# Reshaping a nanobody for a Blastopirellula marina PDZ protein

The target is a PDZ domain-containing protein from Blastopirellula marina.

Target sequence: MTSWDLSRQVFGGMRLKDLEPQQRKDLGLSDDQLGLAVRHVGKYGDHAVAQKAGVQVGDVITSIAGIEDNVNESNLLARLANETKRGQEVEVTLLRNGKTQRTNFRLQ

Starting nanobody, numbered sequentially rather than by an antibody scheme: QVQLQESGGGLVQAGGSLRLSCAASGNIDNIAVMGWYRQAPGKEREFVAGINSGRTNYADSVKGRFTISRDNAKNTVYLQMNSLKPEDTAVYYCAALTRPDLEYYWGQGTQVTVSS

The predicted pose of the binder on its target:
């Protein structure tokens, strides 16, 4: 399974990246809090699920599927692949322009 | 591009106060966080204070003495510096963390010198 397929399966078509320690501090994230930046949001077919839920490039994911601890992008992918199922609705909390927003989407 | 202009630096005696201002212009809708950093001679630039949607954060060395605030109508942040010490002597830089790449933009800096 490619990282592209896994991103569709567990991230709703988002691609995420790690934040540097000072970026996390400036954004108000604690050392143990999840904080991954949205680098890309898919826009076609099954890869557009997060986009249709309103996720944008530059958002910072602070919770997804109940996961809130400070893990890097690769470990989050692995955890979601093991802990979620196709068709599961997941809640996402994100920071955008200093404000917390909540959305959900269904895993494909 | 975001442009940042600092003002308010100067020479002040220990125990005194100074207020820095930073006006933002350009693509200001892209600014996620604004803050202040400082750099003393021979040292690395260090975080001082930041403001994010009314939330403030401070370096331990300045807590209780410095206050950051924002005037949204003017796109300006302020750093009120009280109980200044000689070790606060530095060039103070305004910084903005911008979307979507979460990159930093920096002002030119303003000198603060605290004499005993």
């Amino acid at each position: 399974m490619t990282s592209w397929d896994l991103s569709r399966q567990v991230f709703g078509g988002m691609r995420l990246k790690d934040l540097e320690p000072q970026q996390r501090k400036d954004l108000g994230l604690s050392d143990d809090q999840l904080g991954l930046a949205v680098r890309h949001v898919g826009k076609y077919g099954d890869h557009a699920v997060a986009q249709k839920a309103g996720v944008q490039v530059g958002d910072v994911i602070t919770s997804i599927a109940g996961i809130e601890d400070n893990v890097n992008e690769s470990n989050l992918l692995a955890r979601l692949a093991n802990e979620t199922k196709r068709g599961q609705e997941v809640e996402v909390t994100l920071l955008r322009n200093g404000k917390t927003q909540r959305t959900n989407f269904r895993l494909q | 591009q975001v442009q940042l202009q600092e003002s308010g630096g100067g020479l002040v005696q220990a125990g005194g106060s100074l207020r820095l201002s930073c006006a933002a212009s350009g693509n200001i809708d892209n600014i996620a966080v604004m803050g202040w950093y400082r750099q003393a001679p021979g040292k690395e630039r260090e975080f001082v204070a930041g403001i994010n949607s009314g939330r403030t954060n401070y370096a331990d060395s300045v807590k209780g003495r410095f206050t950051i605030s924002r005037d949204n109508a003017k796109n300006t942040v302020y750093l009120q510096m009280n109980s200044l010490k000689p070790e606060d002597t530095a060039v103070y830089y305004c910084a903005a963390l911008t979307r979507p790449d979460l990159e930093y933009y920096w002002g030119q800096g303003t000198q603060v010198t605290v004499s005993s």

Every structure and binding effect described here is a computed prediction, not a measurement.

## CDR3 and the target's helix

Round 1: what does Tyr104→Gln do to the starting nanobody, our initial reference?

Prediction: binding is greatly reduced. Tyr104, in CDR3, rests against Gln23 and Asp26 in a target helix and hydrogen-bonds to Asp26. With glutamine, the nanobody cannot be placed reliably. Glutamine can form hydrogen bonds too, but probably lacks the reach and broad face of tyrosine.

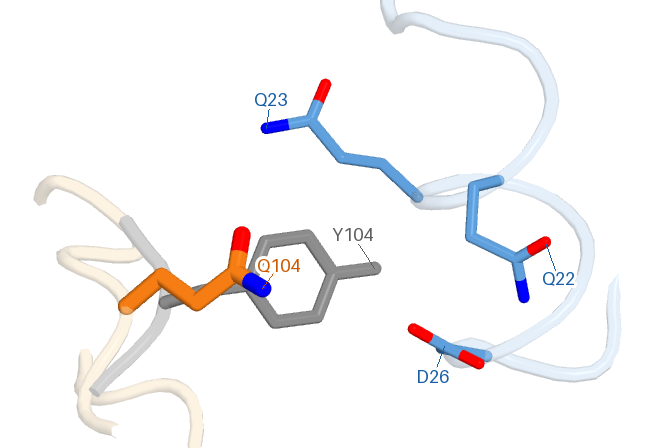
Tyr104→Gln overlaid on the reference pose near target Gln22, Gln23 and Asp26, with the old side chain gray, the new one orange and target residues blue. These views use one predicted model apiece and draw its polar contacts as dashes; a bond that most other predictions lack is treated as absent in the text.

Round 2: how does Leu102→Asn, in the same loop, fare?

Prediction: it scores far below the reference, and its binding mode is uncertain. Leu102 hydrogen-bonds to target Gln23 through its backbone, which asparagine could also do, so that contact does not explain the result. The position may prefer a larger, less polar side chain.

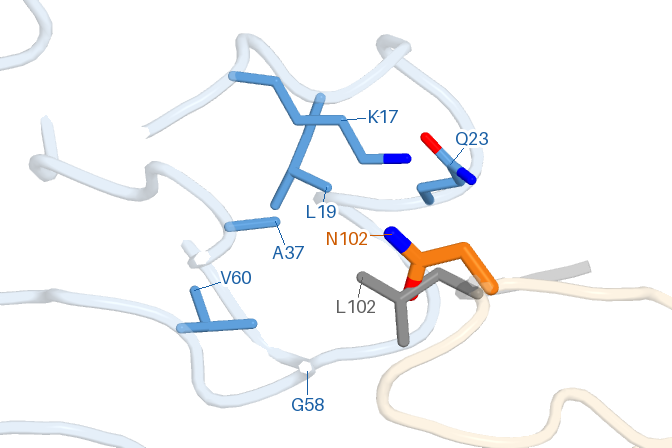
Leu102→Asn overlaid on the reference pose near target Leu19, Gln23, Ala37 and Val60.

## CDR1 and CDR2

Round 3: what follows from Asp29→Gly in CDR1?

Prediction: binding is essentially unchanged. Neither residue makes lasting contact with the target. Elsewhere, the nanobody's Asn52 gains a hydrogen bond to the backbone of target Asp26, while framework Tyr37 loses one to target Gln22. The reference stays.

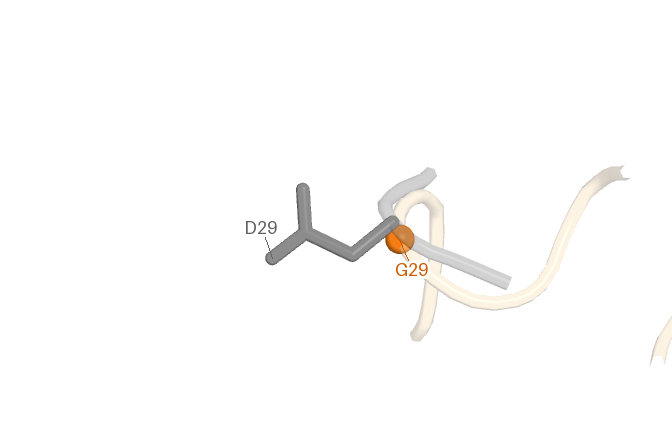
Asp29→Gly, with no target residue close enough to be drawn.

Round 4: and Asn52→Ser in CDR2?

Prediction: it scores about level with the reference and is not kept. Asn52 hydrogen-bonds to the backbone of target Leu27, whereas the shorter serine makes no persistent contact. The nanobody's Arg99 picks up a hydrogen bond to target Gln56. Either that compensates, or the asparagine's bond is worth little.

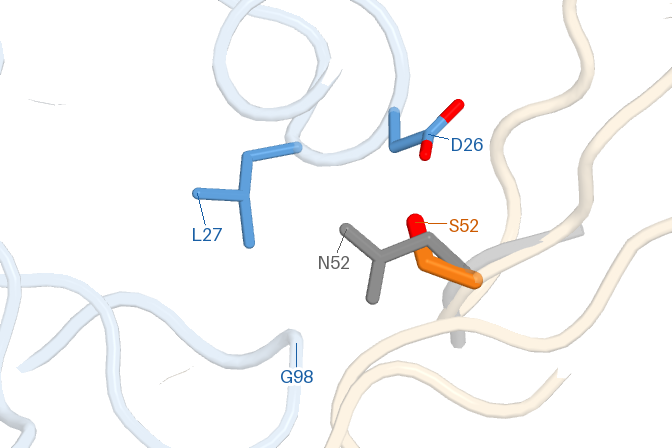
Asn52→Ser beside target Asp26, Leu27 and Gly98.

Round 5: what is the effect of Asn57→Arg, further along CDR2?

Prediction: the modelled interface improves. Asn57 only grazes target Lys25. Arginine lies against that lysine, hydrogen-bonds to its backbone and forms a salt bridge with target Asp26. Its length and positive charge seem well matched to this acidic spot on the helix. The Arg57 design becomes the reference.

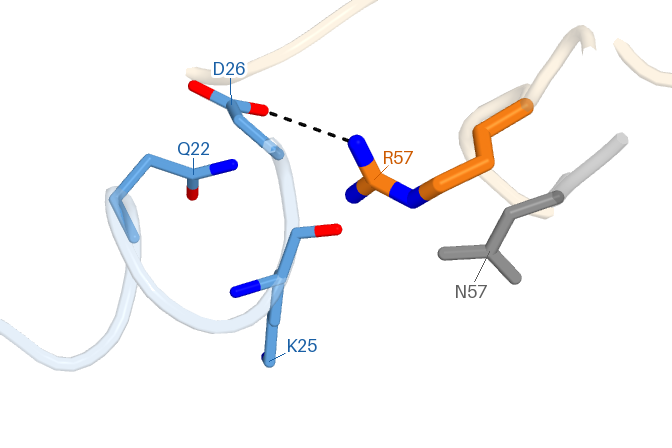
Asn57→Arg beside target Gln22, Lys25 and Asp26.

## Around the target's Asp26

Round 6: how does the new reference respond to Tyr104→Leu?

Prediction: binding is sharply reduced, with no dependable placement on the target. The tyrosine leans on target Gln23 and donates a hydrogen bond to Asp26. Leucine offers a nonpolar surface but neither ring nor hydroxyl. Taken with the glutamine result, this suggests that neither polarity nor hydrophobicity alone is enough.

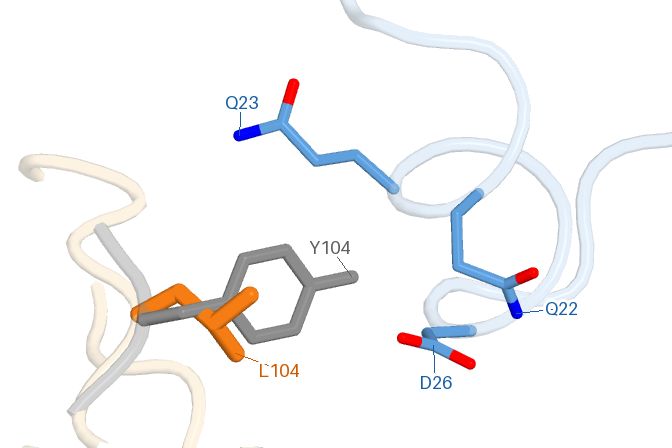
Tyr104→Leu overlaid on the reference pose near target Gln22, Gln23 and Asp26.

Round 7: what happens when Arg57→Glu reverses the charge in CDR2?

Prediction: the modelled interface deteriorates badly, and the pose becomes doubtful. Arg57 engages target Lys25 and pairs with Asp26. Glutamate cannot make that salt bridge and would probably repel the aspartate. Across the residues tried here, positive ranks above neutral, and negative lowest.

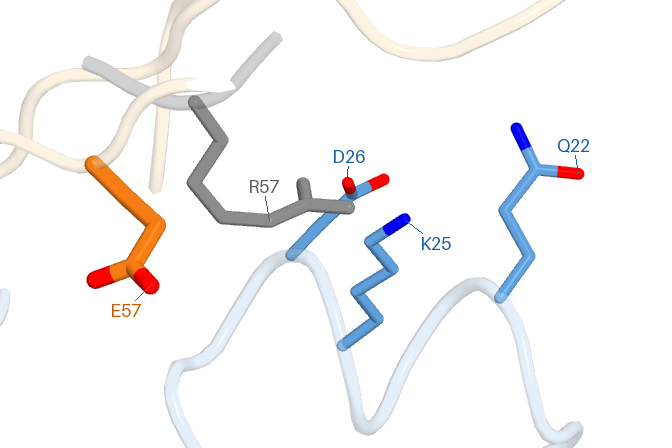
Arg57→Glu beside target Gln22, Lys25 and Asp26.

## Across the helix and the neighbouring strand

Round 8: where does Arg99→Val/Tyr104→Phe leave CDR3?

Prediction: far below the reference, without a trustworthy pose. Arg99 hydrogen-bonds to the backbone of target Val57 and Gly58, lies against Gly58 and forms a salt bridge with Asp59, despite the like-charged target Arg96 nearby. Valine has no polar group for this, and phenylalanine lacks the hydroxyl that Tyr104 offers target Asp26. Either loss could be responsible.

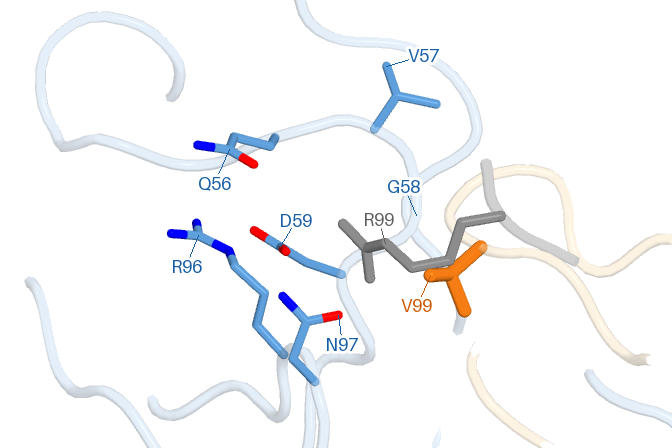
Arg99→Val overlaid on the reference pose near target Val57, Gly58, Asp59 and Arg96.

Round 9: what comes of Leu97→Asn/Leu102→Gly, also in CDR3?

Prediction: binding is heavily reduced, and the nanobody's position is unresolved. In the reference, Leu97 meets target Leu27 and the backbone of Leu102 bonds to target Gln23. Asparagine brings a polar group to a greasy contact, while glycine removes a side chain and may loosen the loop. Their effects cannot be separated.

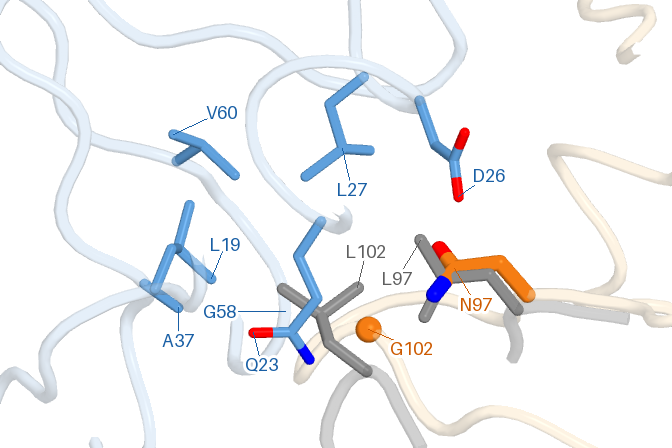
Leu97→Asn/Leu102→Gly overlaid on the reference pose near target Leu19, Gln23, Leu27 and Val60.

Round 10: how about Arg55→Lys/Leu97→Phe, spanning CDR2 and CDR3?

Prediction: the pair scores far below the reference and yields no convincing pose. Arg55 only brushes target Gly28, and lysine preserves its charge. Leu97 sits against target Leu27, where a rigid phenyl ring might not fit. Crowding is plausible, but neither substitution is tested alone.

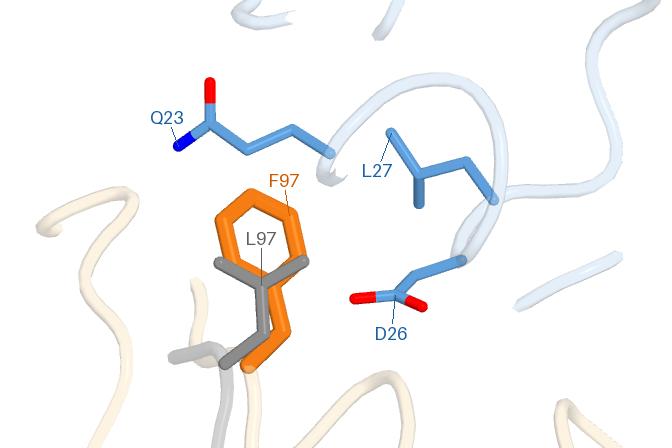
Leu97→Phe beside target Gln23, Asp26 and Leu27.

Round 11: what does Arg99→Trp/Glu103→Pro do?

Prediction: the modelled interface deteriorates, though less than in the preceding round, and the pose is again uncertain. Tryptophan cannot reproduce the salt bridge from Arg99 to target Asp59 and may miss its bonds to the Val57 and Gly58 backbone. Glu103 has no regular partner on the target, but proline could still alter the shape of CDR3.

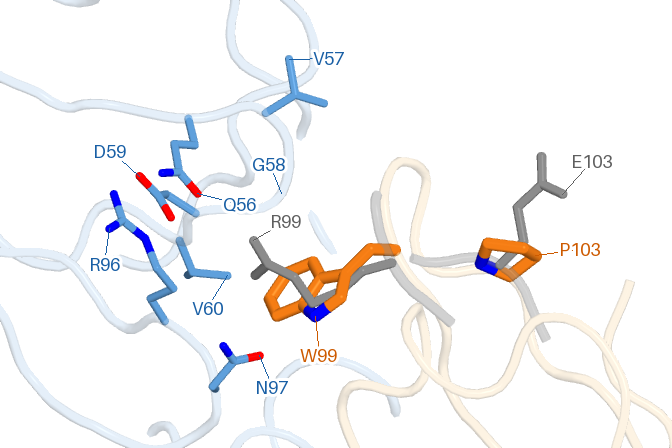
Arg99→Trp/Glu103→Pro near target Val57, Gly58, Asp59 and Arg96.

Round 12: what if both positions take small polar residues, with Arg99→Ser/Tyr104→Asn?

Prediction: binding is greatly reduced, and no clear binding mode emerges. Arg99 reaches target Val57, Gly58 and Asp59, while Tyr104 reaches Gln23 and Asp26. Serine and asparagine are probably too short to stand in, though the cost of each is unknown. The Arg57 design remains the reference.

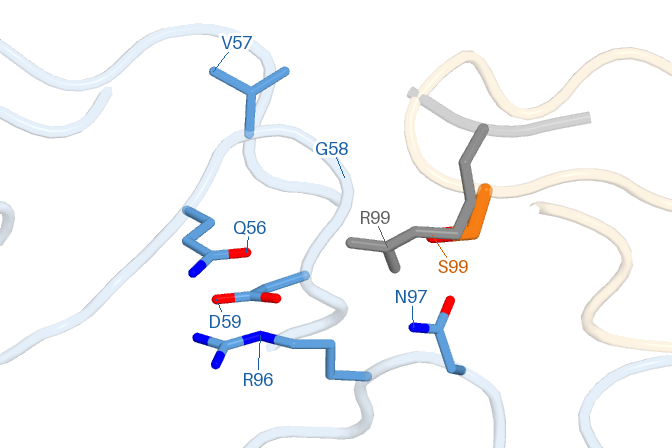
Arg99→Ser beside target Val57, Gly58, Asp59 and Arg96.

## CDR2 beside the target's Leu27

Round 13: how does Asn52→Leu compare?

Prediction: it scores above the reference. In the Arg57 design, Asn52 makes only glancing contact with target Asp26 and Leu27. Leucine, similar in size but nonpolar, nestles against target Leu27 and Gly98. Since serine made little difference earlier, this spot seems to reward hydrophobic contact more than hydrogen bonding. Leu52 joins Arg57 in the reference.

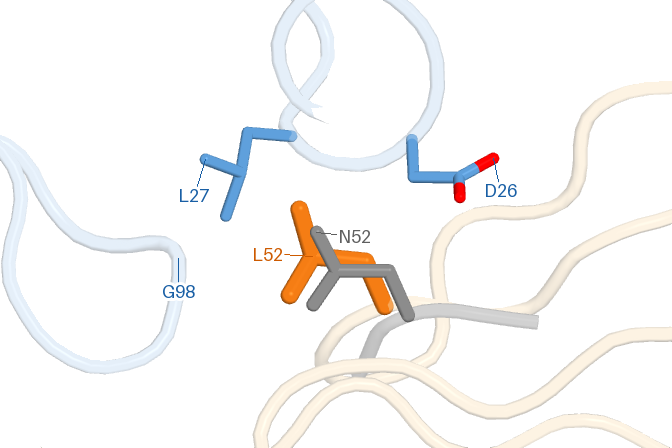
Asn52→Leu beside target Asp26, Leu27 and Gly98.

## The middle of CDR3

Round 14: what is the result of Pro100→Gly/Tyr104→Leu?

Prediction: the modelled interface deteriorates severely, leaving the pose in doubt. Pro100 rests on target Val57, and Tyr104 holds Gln23 and Asp26. Glycine would give up the proline's surface and rigidity. However, Tyr104→Leu alone caused a large drop in round 6, so this says little about position 100.

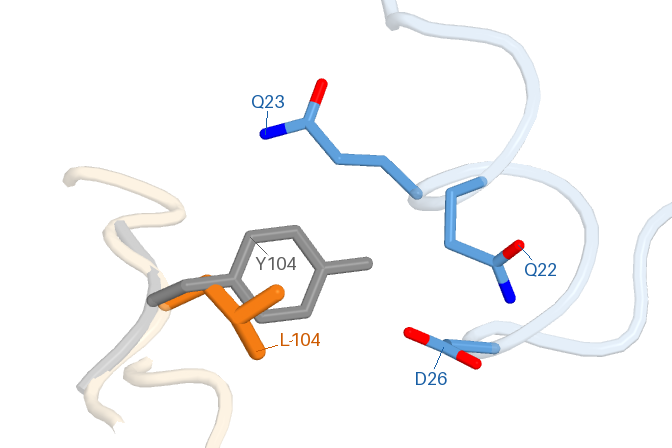
Tyr104→Leu overlaid on the reference pose near target Gln22, Gln23 and Asp26.

Round 15: what changes with Leu102→Tyr?

Prediction: binding is improved. Tyrosine keeps the leucine's backbone hydrogen bond to target Gln23 and also settles among target Leu19, Leu27, Ala37, Gly58 and Val60, hydrogen-bonding to the Gly58 backbone. A large ring with a polar tip appears to suit this mostly nonpolar pocket, which may also explain why asparagine fared poorly.

The neighbours adjust too. The nanobody's Leu97 now touches target Gln23. Its Arg99 gains a hydrogen bond to target Asn97 and moves clear of Arg96, but loses the Val57 backbone bond and the Asp59 salt bridge. Tyr102 is carried forward.

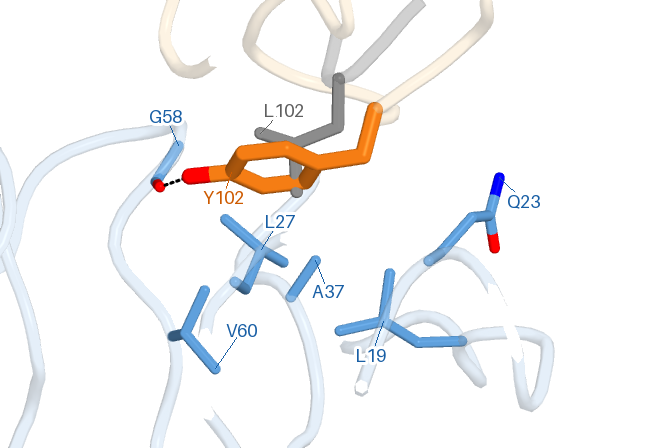
Leu102→Tyr among target Leu19, Gln23, Leu27, Ala37, Gly58 and Val60.

## CDR1 and the edge of the interface

Round 16: how does Ala32→Val/Asp101→Tyr perform?

Prediction: the pair scores above the reference. In CDR1, Ala32 has no stable contact, and valine just reaches target Leu27. In CDR3, Asp101 makes a backbone hydrogen bond to target Lys17, whereas tyrosine lies against target Arg39, a natural partner for an aromatic ring. The nanobody's Arg99 trades its bond to target Asn97 for the one to the Val57 backbone. Neither substitution can be credited alone, and both enter the reference.

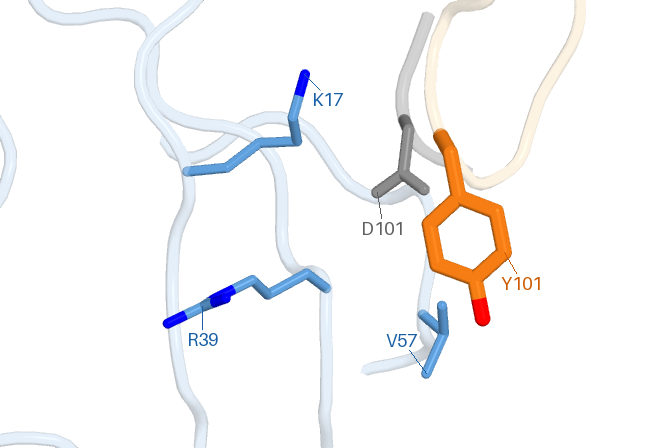
Asp101→Tyr beside target Lys17, Arg39 and Val57.

Round 17: what does Asp29→Ser do in CDR1?

Prediction: binding is about the same, so the reference stands. Like aspartate and glycine, serine has no sustained contact with the target. The nanobody's Tyr101 gains a backbone hydrogen bond to target Lys17, with no evident overall benefit.

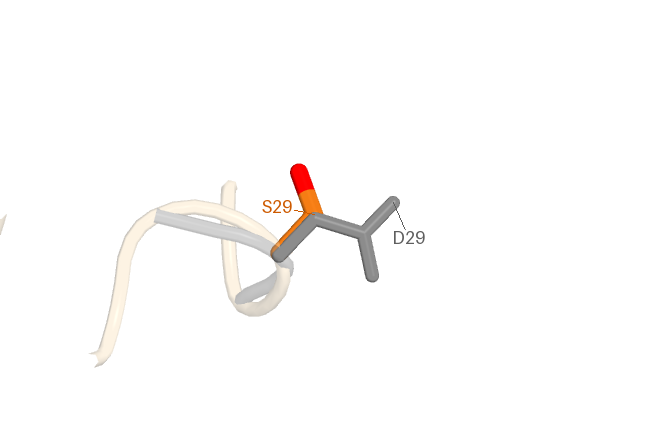
Asp29→Ser, with no target residue near enough to be shown.

## The whole interface

The best design comes from round 16 and carries Ala32→Val/Asn52→Leu/Asn57→Arg/Asp101→Tyr/Leu102→Tyr. Its predicted binding is greatly improved over the start, and its interface is modelled with confidence.

Final sequence: QVQLQESGGGLVQAGGSLRLSCAASGNIDNIVVMGWYRQAPGKEREFVAGILSGRTRYADSVKGRFTISRDNAKNTVYLQMNSLKPEDTAVYYCAALTRPYYEYYWGQGTQVTVSS

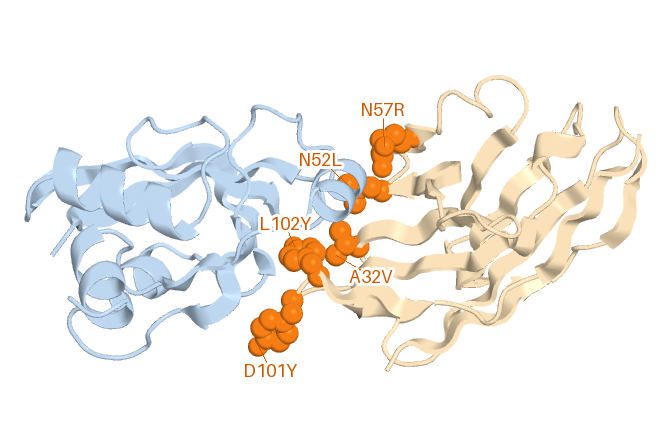
The final complex, with the target pale blue, the nanobody pale orange and side chains that differ from the start as orange spheres.

At the target's helix, the predictions favor surrounding Asp26 with complementary groups: a long, positive side chain at nanobody position 57 and tyrosine at 104. Val33 and framework Tyr37 also meet Asp26, though neither was varied. Target Leu27 calls for nonpolar neighbours, supplied by the nanobody's Leu52 and Leu97. The pocket lined by target Leu19, Leu27, Ala37, Gly58 and Val60 favors tyrosine at 102, combining aromatic bulk with a hydrogen bond.

Beyond the helix, the models support keeping Arg99, which bonds to the target's Val57 backbone and again pairs with Asp59 in the final complex. The nanobody's Pro100 and Tyr101 cover target Val57 and Arg39, while its Ser53 and Arg55 bond to the backbone of target Asn97 and Gly98. None of these nanobody positions was varied alone, so their individual worth is less certain.

The predictions argue most clearly against a negative charge at nanobody position 57, a small polar residue at 102, and glutamine or leucine at 104. Replacing Leu97 or Arg99 also looks risky, on the evidence of paired substitutions. Position 29 stays away from the target and offers no predicted gain with either residue tried.